# Side-chain edits in a nanobody against a DUF4440 domain-containing protein

The target, a DUF4440 domain-containing protein from Cytophagales: MTAIQEVEQLERQRFAAQISKDYAVLEKIFADDLVYTHSNGHQDSKASYIASIRAGQSRYDQVDIEALSIRPYNDERTALVNGTVRIDLGPGPDGQPLTTRIKYAVVYIKNPQGWQLVLWHAQKQAS

The starting nanobody, numbered sequentially along its chain: QVQLQESGGGLVQAGGSLRLSCAASGISIIGFIVAWYRQTPGKQRERIAIIWDDGTIDYVDSVKGRFTISRDDAKNTMYLQMNSLIPEDTAVYYCNLIRLTDAGWDAFWGRGTQVTVSS

This is the structural model for those sequences.
Amino acid sequence: MTAIQEVEQLERQRFAAQISKDYAVLEKIFADDLVYTHSNGHQDSKASYIASIRAGQSRYDQVDIEALSIRPYNDERTALVNGTVRIDLGPGPDGQPLTTRIKYAVVYIKNPQGWQLVLWHAQKQAS
Amino acid sequence: QVQLQESGGGLVQAGGSLRLSCAASGISIIGFIVAWYRQTPGKQRERIAIIWDDGTIDYVDSVKGRFTISRDDAKNTMYLQMNSLIPEDTAVYYCNLIRLTDAGWDAFWGRGTQVTVSS
């Protein structure tokens, strides 16, 4: 598989693991020095982000990828991901679904153990 | 501590007007979804007006053309202008904030203010 194919597989697997709360997959994909910047500016580490999913503070019922661009650099040891996703956050206070649309950037670094995600940075999309 | 406080409720004759205010403290309303709900005795709380985070405004049919939701982010306050009131508008009115992120949502509620419309 090409670097683009490997990173796309990991990106889709990571979203799936966030939805299903597959902590073993998240622990493998996230680098220990991860910086996870949410669309409201709050930042998590790897440990605090995974803890937020365990505690139900972070929740994903569905993630639909609307756009995905993967650009390898540095002899395919670095990959920049730019994406747009629509996220189903589940029922809101009146029981109706709440969704948000997010434009984001991710960086993957290839180590001897494989690709790991070192950065998530999200911006809420208006309309 | 986040607190939402409604004001402007009371007794009014049918055909009259009221302006409800909801002041937020402990949090800025910038970037939030803002909404008004109402509840009559024995019924579930009903969302009647909303300003979505993209600025889109929706109303339930029973208040369209009579009620206007607005917000003043500089005063950290949201409003509901209620015109042409009818006895069926009698309810406790609640303001509501919703914050969306890429990972979830939070909601904050006011204590409610009574509106009574007499015939």
């Amino acid at each position: 598989m090409t670097a683009i194919q490997e990173v796309e597989q990991l990106e889709r697997q990571r979203f799936a693991a966030q939805i299903s709360k597959d902590y073993a997959v998240l622990e493998k994909i996230f680098a220990d020095d991860l910086v996870y910047t949410h669309s409201n500016g709050h930042q998590d580490s790897k440990a605090s982000y995974i803890a937020s999913i365990r505690a139900g503070q972070s929740r994903y019922d569905q993630v639909d990828i609307e756009a995905l661009s993967i650009r390898p650099y540095n002899d395919e040891r670095t990959a920049l991901v730019n994406g747009t996703v629509r996220i189903d956050l589940g029922p809101g206070p009146d029981g109706q679904p709440l969704t948000t649309r997010i434009k984001y950037a991710v960086v993957y670094i290839k180590n001897p153990q494989g690709w790991q995600l070192v950065l998530w940075h999200a911006q809420k999309q208006a309309s | 501590q986040v607190q939402l406080q409604e004001s402007g409720g009371g007794l009014v004759q049918a055909g009259g007007s009221l302006r409800l205010s909801c002041a937020a403290s402990g949090i800025s309303i910038i970037g939030f979804i803002v909404a008004w709900y109402r509840q009559t005795p024995g019924k579930q709380r009903e969302r009647i007006a909303i300003i979505w985070d993209d600025g889109t405004i929706d109303y339930v049919d029973s208040v369209k053309g009579r009620f206007t939701i607005s917000r003043d982010d500089a005063k950290n306050t949201m409003y509901l202008q209620m015109n042409s009131l009818i006895p069926e508008d009698t309810a406790v009115y609640y303001c509501n904030l919703i914050r969306l992120t890429d990972a979830g949502w939070d909601a904050f509620w006011g204590r409610g203010t009574q509106v009574t419309v007499s015939s």

All structures and changes in binding here are computed predictions, not measurements.

Mutant 1. Predicted binding after p.Ala103Ser, in CDR3, is better than that of the starting design. Alanine rests against target Ser58 and Tyr60 and shares a backbone hydrogen bond with target Arg59. Serine keeps all this and adds a hydrogen bond to target His38, the likely source of the gain. This mutant becomes the running best.

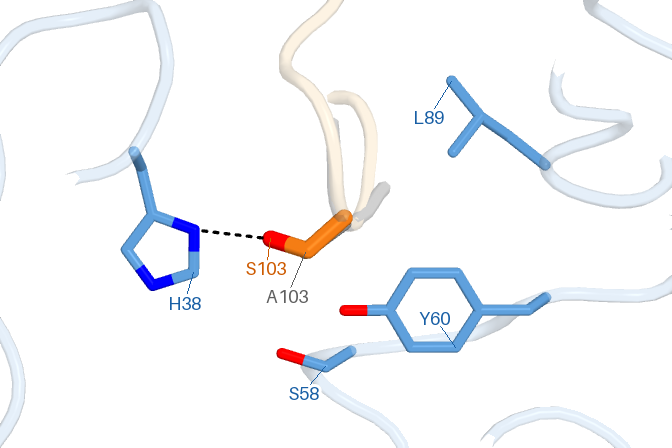
The p.Ala103Ser site with target His38, Ser58 and Tyr60, showing the old side chain in gray, the new in orange and the target in blue. Dashes in these pictures mark polar contacts in a single prediction; the text goes by what most predictions agree on, which may be fewer bonds.

Mutant 2. At the same position, p.Ser103Val is predicted to be detrimental relative to the running best. Valine touches target His38 and Tyr49 but has no hydroxyl to bond with the histidine. The added contact, and a new backbone hydrogen bond from binder Asp102 to target Tyr60, apparently fail to compensate. Serine stays.

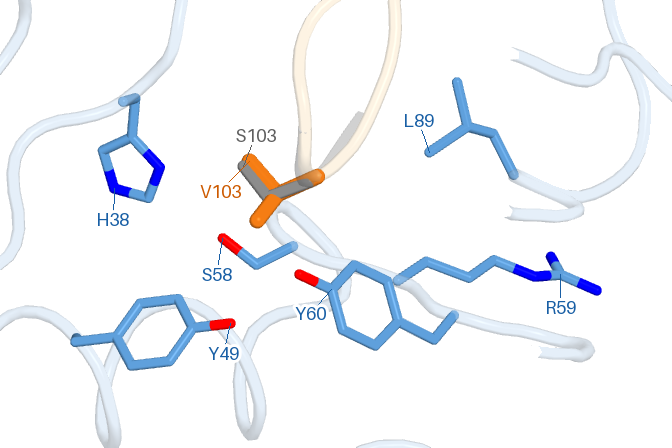
The p.Ser103Val site with target His38, Tyr49, Ser58 and Tyr60.

Mutant 3. The CDR3 variant p.Asp102Tyr, set against the running best, is a far weaker predicted binder. Aspartate hydrogen-bonds to target His38, Trp120 and the Ser39 backbone, and nestles against target Ile102 and Ala122. With tyrosine, no reliable binding arrangement emerges. A large ring probably cannot stand in for this compact carboxylate, so aspartate stays.

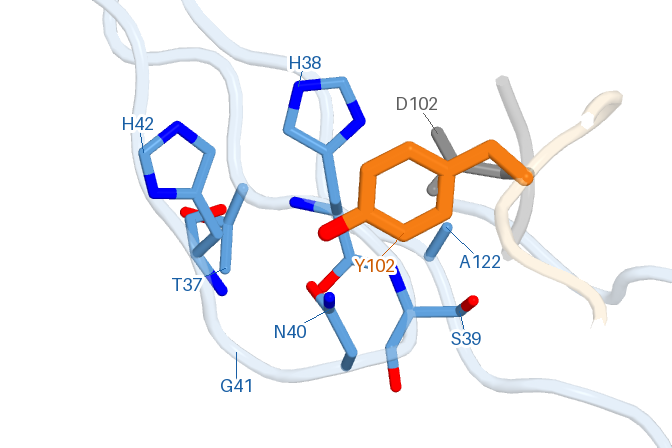
The p.Asp102Tyr variant laid onto the earlier pose, with target His38, Ser39 and Ala122.

Mutant 4. When p.Gly31Asp is modeled in CDR1, the complex is essentially unaffected. Glycine only grazes target Lys124, whereas aspartate forms a salt bridge with it. Meanwhile, binder Trp52 loses contact with target Leu98. The lysine already pairs with binder Asp53, so a second acid may add little. The edit is not kept.

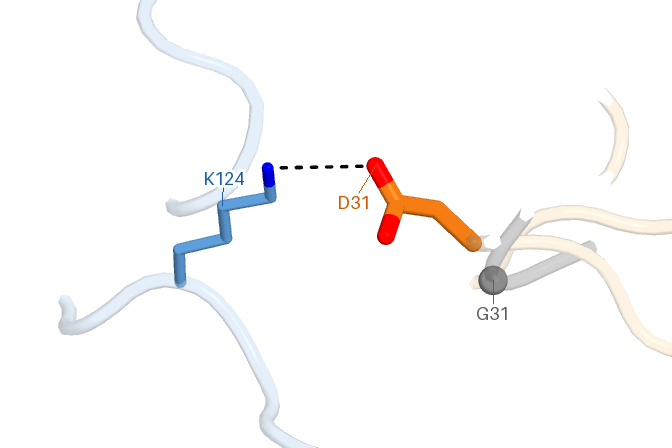
The p.Gly31Asp site with target Lys124.

Mutant 5. With p.Leu100Ile in CDR3, predicted binding gets worse. Leucine lies against target Leu89, Leu98 and Thr100, while isoleucine, branching closer to the backbone, misses Leu89. Elsewhere, binder Ala107 gains contact with target Pro93 and binder Trp52 leaves target Leu98. Shape seems to matter even between equally hydrophobic isomers, and leucine stays.

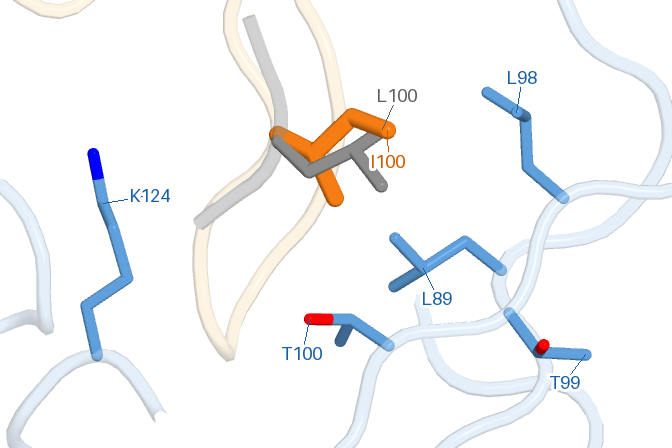
The p.Leu100Ile site with target Leu89, Leu98 and Thr100.

Mutant 6. The CDR2 edit p.Asp53Trp brings a large loss in predicted affinity. Aspartate forms a salt bridge with target Lys124, but tryptophan makes no lasting contact with the target. Losing the charge pair is the likely cost, and the edit is discarded.

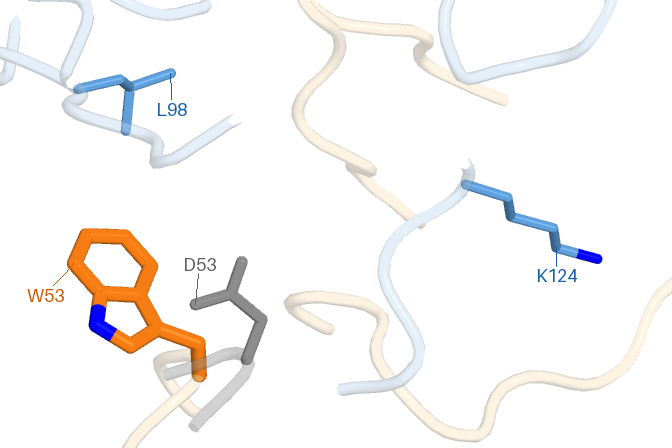
The p.Asp53Trp site with target Leu98 and Lys124.

Mutant 7. Predicted binding after p.Thr101Asp, in CDR3, is worse than that of the running best. Threonine leans on target Asn40; aspartate also hydrogen-bonds to it and touches target His38. Binder Ser103 gains a hydrogen bond to target Ser58, while binder Leu100 loses contact with target Thr100. These mostly added contacts do not readily explain the decline. Threonine stays.

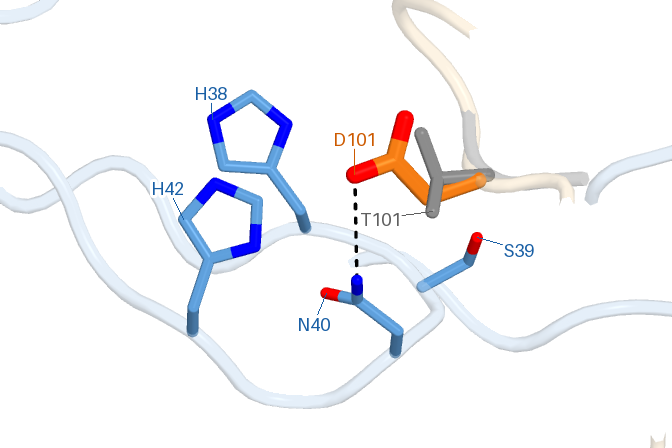
The p.Thr101Asp site with target His38 and Asn40.

Mutant 8. The edit p.Ser103Pro is predicted to be highly detrimental relative to the running best. Serine bonds to target His38 and pairs its backbone with that of target Arg59, whereas the proline variant cannot be placed on the target with confidence. Proline lacks both a hydroxyl and a backbone NH, and its ring may distort the loop. Serine stays.

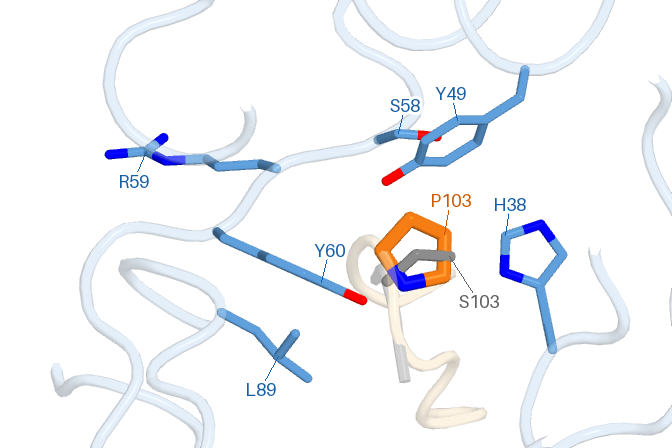
The p.Ser103Pro site with target His38, Ser58, Arg59 and Tyr60.

Mutant 9. The p.Asp102Thr variant, set against the running best, is a far weaker predicted binder. Its position on the target is uncertain. Threonine is small and polar, yet a lone hydroxyl presumably cannot reproduce the carboxylate's bonding around target His38, Ser39 and Trp120. Bulk is therefore not the only concern here, and aspartate stays.

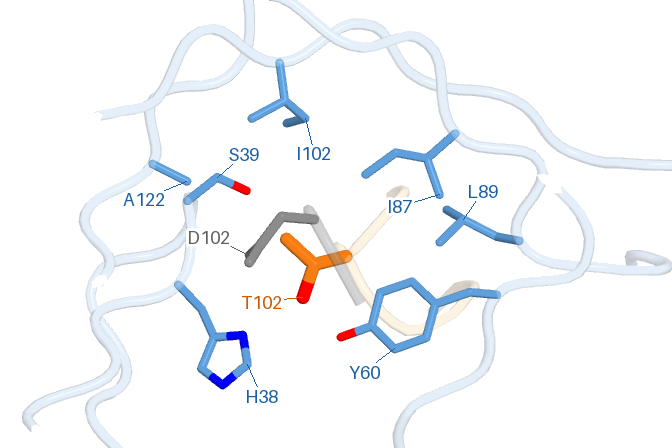
The p.Asp102Thr variant laid onto the earlier pose, with target His38, Ser39, Ile102 and Ala122.

Mutant 10. When p.Arg99Glu is modeled in CDR3, the complex is stabilized. Arginine has no persistent target contact, glutamate merely brushes target Asn40, and binder Trp52 loses contact with target Leu98. Direct contacts do not account for the gain, though the charge reversal may suit the region around target Lys124. This mutant becomes the running best, carrying Glu99 and Ser103.

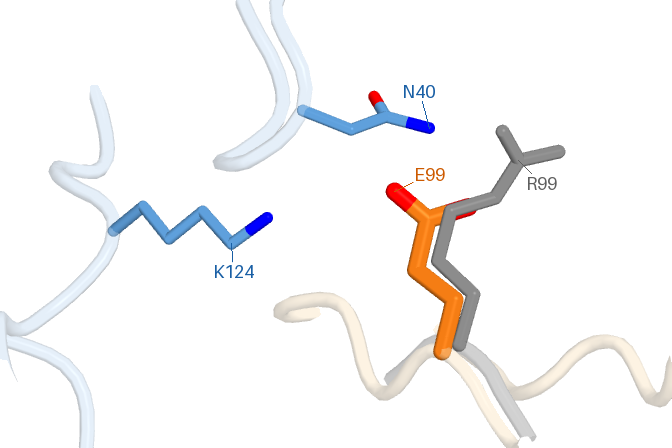
The p.Arg99Glu site with target Asn40 and Lys124.

Mutant 11. With p.Ser103Arg, predicted binding stays about where it is. Arginine keeps the backbone bond to target Arg59 and the contacts with target Ser58 and Tyr60. It touches target His38 without hydrogen-bonding to it, and reaches target Asp44 for a salt bridge. One polar interaction seems to replace another, so the position need not be small. Serine is retained.

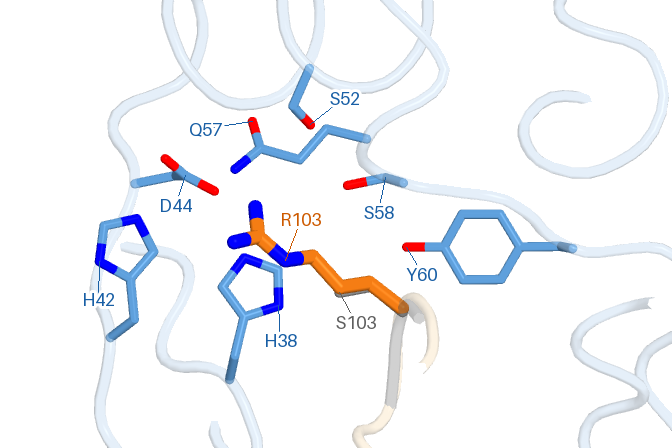
The p.Ser103Arg site with target His38, Asp44, Ser58 and Tyr60.

Mutant 12. The edit p.Asp102Gln brings a large loss in predicted affinity. Aspartate's network with target His38, Ser39 and Trp120 gives way to a model with no dependable binding geometry. Glutamine can hydrogen-bond, but it is longer and neutral. Together with tyrosine and threonine, it suggests that the site needs aspartate's charge, its shape, or both. Aspartate stays.

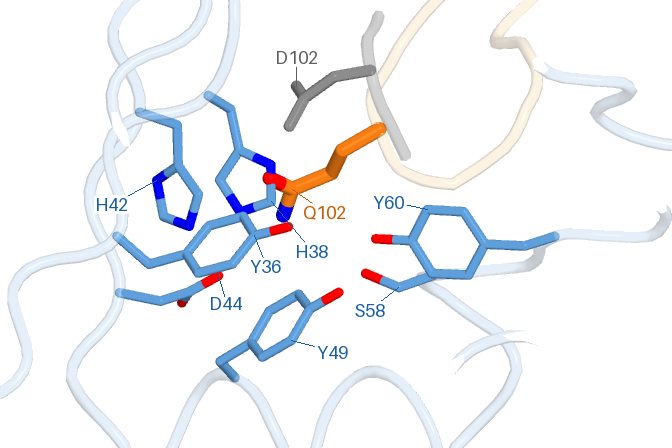
The p.Asp102Gln variant laid onto the earlier pose, with target Tyr36, His38 and Tyr60.

Mutant 13. Predicted binding after p.Leu100Tyr is far worse than that of the running best. Tyrosine keeps leucine's contacts with target Leu98 and Thr100, and adds contact and a backbone hydrogen bond with target Lys124. Like isoleucine, however, it loses target Leu89. That shared loss probably matters, and the bulky ring may explain the larger penalty. Leucine stays.

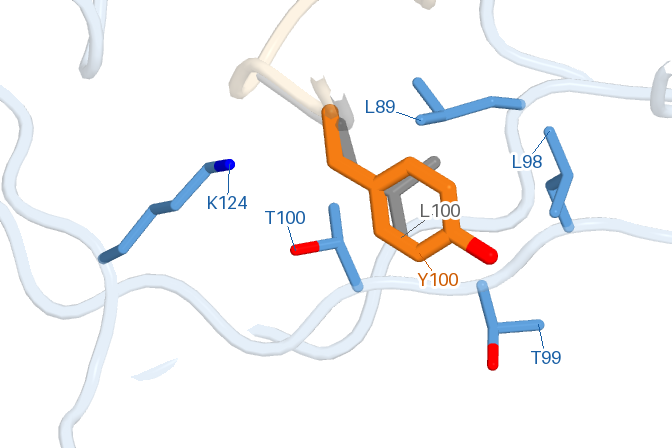
The p.Leu100Tyr site with target Leu89, Leu98, Thr100 and Lys124.

Mutant 14. Together, p.Trp52Leu in CDR2 and p.Trp105Gln in CDR3 are predicted to be beneficial relative to the running best. Binder Trp52 touches target Gln96, while leucine has no regular partner. Binder Trp105 covers target Pro91, Gly92, Pro93 and Leu98 and bonds to the Pro91 backbone. Glutamine trades that cover for hydrogen bonds to the backbone of target Leu89, Gly90 and Pro91, a natural role for an amide. Binder Tyr37 also gains a hydrogen bond to the target Asp94 backbone, and binder Ile98 reaches target Leu98. Neither edit is tested alone, so neither can take the credit. Both join the running best.

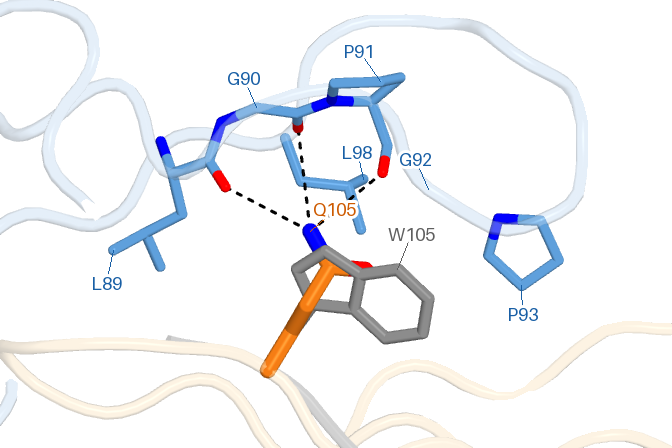
The p.Trp105Gln site with target Leu89, Gly90, Pro91, Pro93 and Leu98.

Mutant 15. The variant combining p.Asp53Tyr in CDR2 with p.Gly104Ile in CDR3 is a far weaker predicted binder than the running best. Beforehand, binder Asp53 pairs with target Lys124, and binder Gly104 skims target Gln57 and Leu89. Afterward, no trustworthy complex is found. The lost charge could suffice, but isoleucine may also crowd the loop, and the effects cannot be separated. Neither edit is kept.

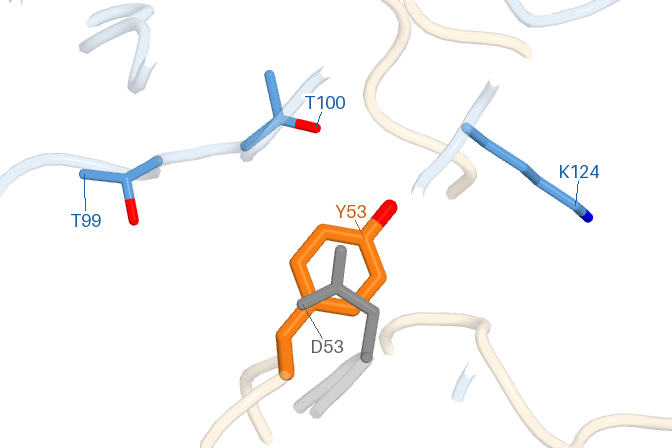
The p.Asp53Tyr site with target Thr99, Thr100 and Lys124.

Mutant 16. When p.Asp53Asn is modeled, the complex is strongly destabilized. Asparagine hydrogen-bonds to target Thr100 in place of the salt bridge to target Lys124, and binder Tyr37 loses its bond to the target Asp94 backbone. Because asparagine is nearly the size of aspartate, this points to charge as the requirement, consistent with both aromatic replacements. Aspartate stays.

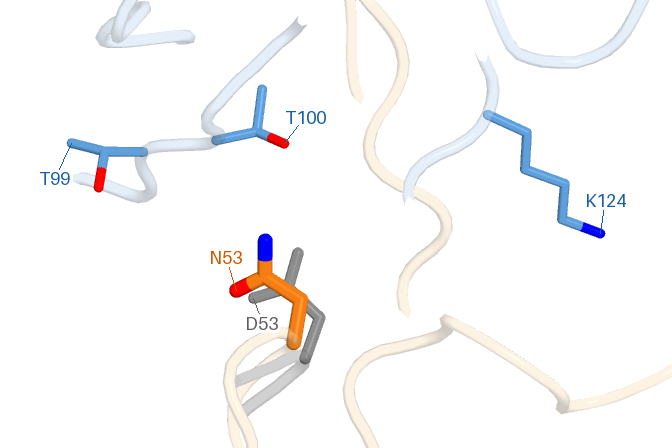
The p.Asp53Asn site with target Thr99, Thr100 and Lys124.

The best design overall is mutant 14, carrying p.Trp52Leu, p.Arg99Glu, p.Ala103Ser and p.Trp105Gln. It is predicted to bind far better than the starting nanobody, with a confidently modeled interface.

Its sequence: QVQLQESGGGLVQAGGSLRLSCAASGISIIGFIVAWYRQTPGKQRERIAIILDDGTIDYVDSVKGRFTISRDDAKNTMYLQMNSLIPEDTAVYYCNLIELTDSGQDAFWGRGTQVTVSS

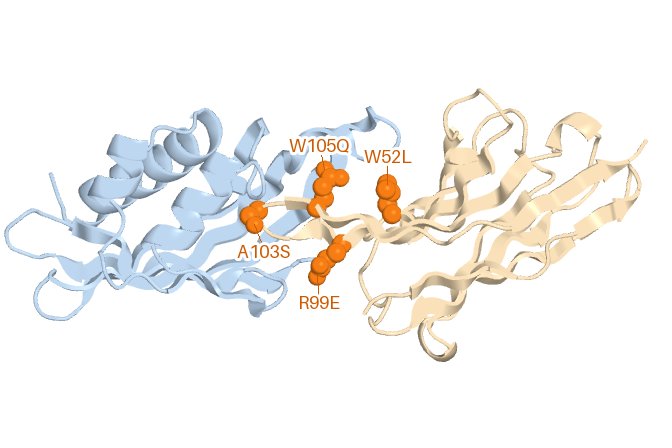
The final complex, with the target in pale blue, the binder in pale orange and the side chains that differ from the start as orange spheres.

The predictions favor two acidic anchors on the binder: Asp102 bonding to target His38, Ser39 and Trp120, and Asp53 pairing with target Lys124. They favor leucine at binder position 100, against target Leu89, Leu98 and Thr100. At 103 they prefer a side chain that finds a polar partner, either serine or arginine, with the backbone free to bond to target Arg59.

Glutamate is preferred to arginine at binder position 99, and Gln105, bonding to the target backbone, is supported only in combination with Leu52. Binder Tyr37, Arg47, Ile98 and Trp109 hold the target's Pro93–Asp94 loop, though none is varied here.

The predictions argue against neutral replacements for either anchor, isoleucine or tyrosine at binder position 100, aspartate at 101, and valine or proline at 103. An added hydrogen bond or salt bridge is not by itself enough to improve predicted binding.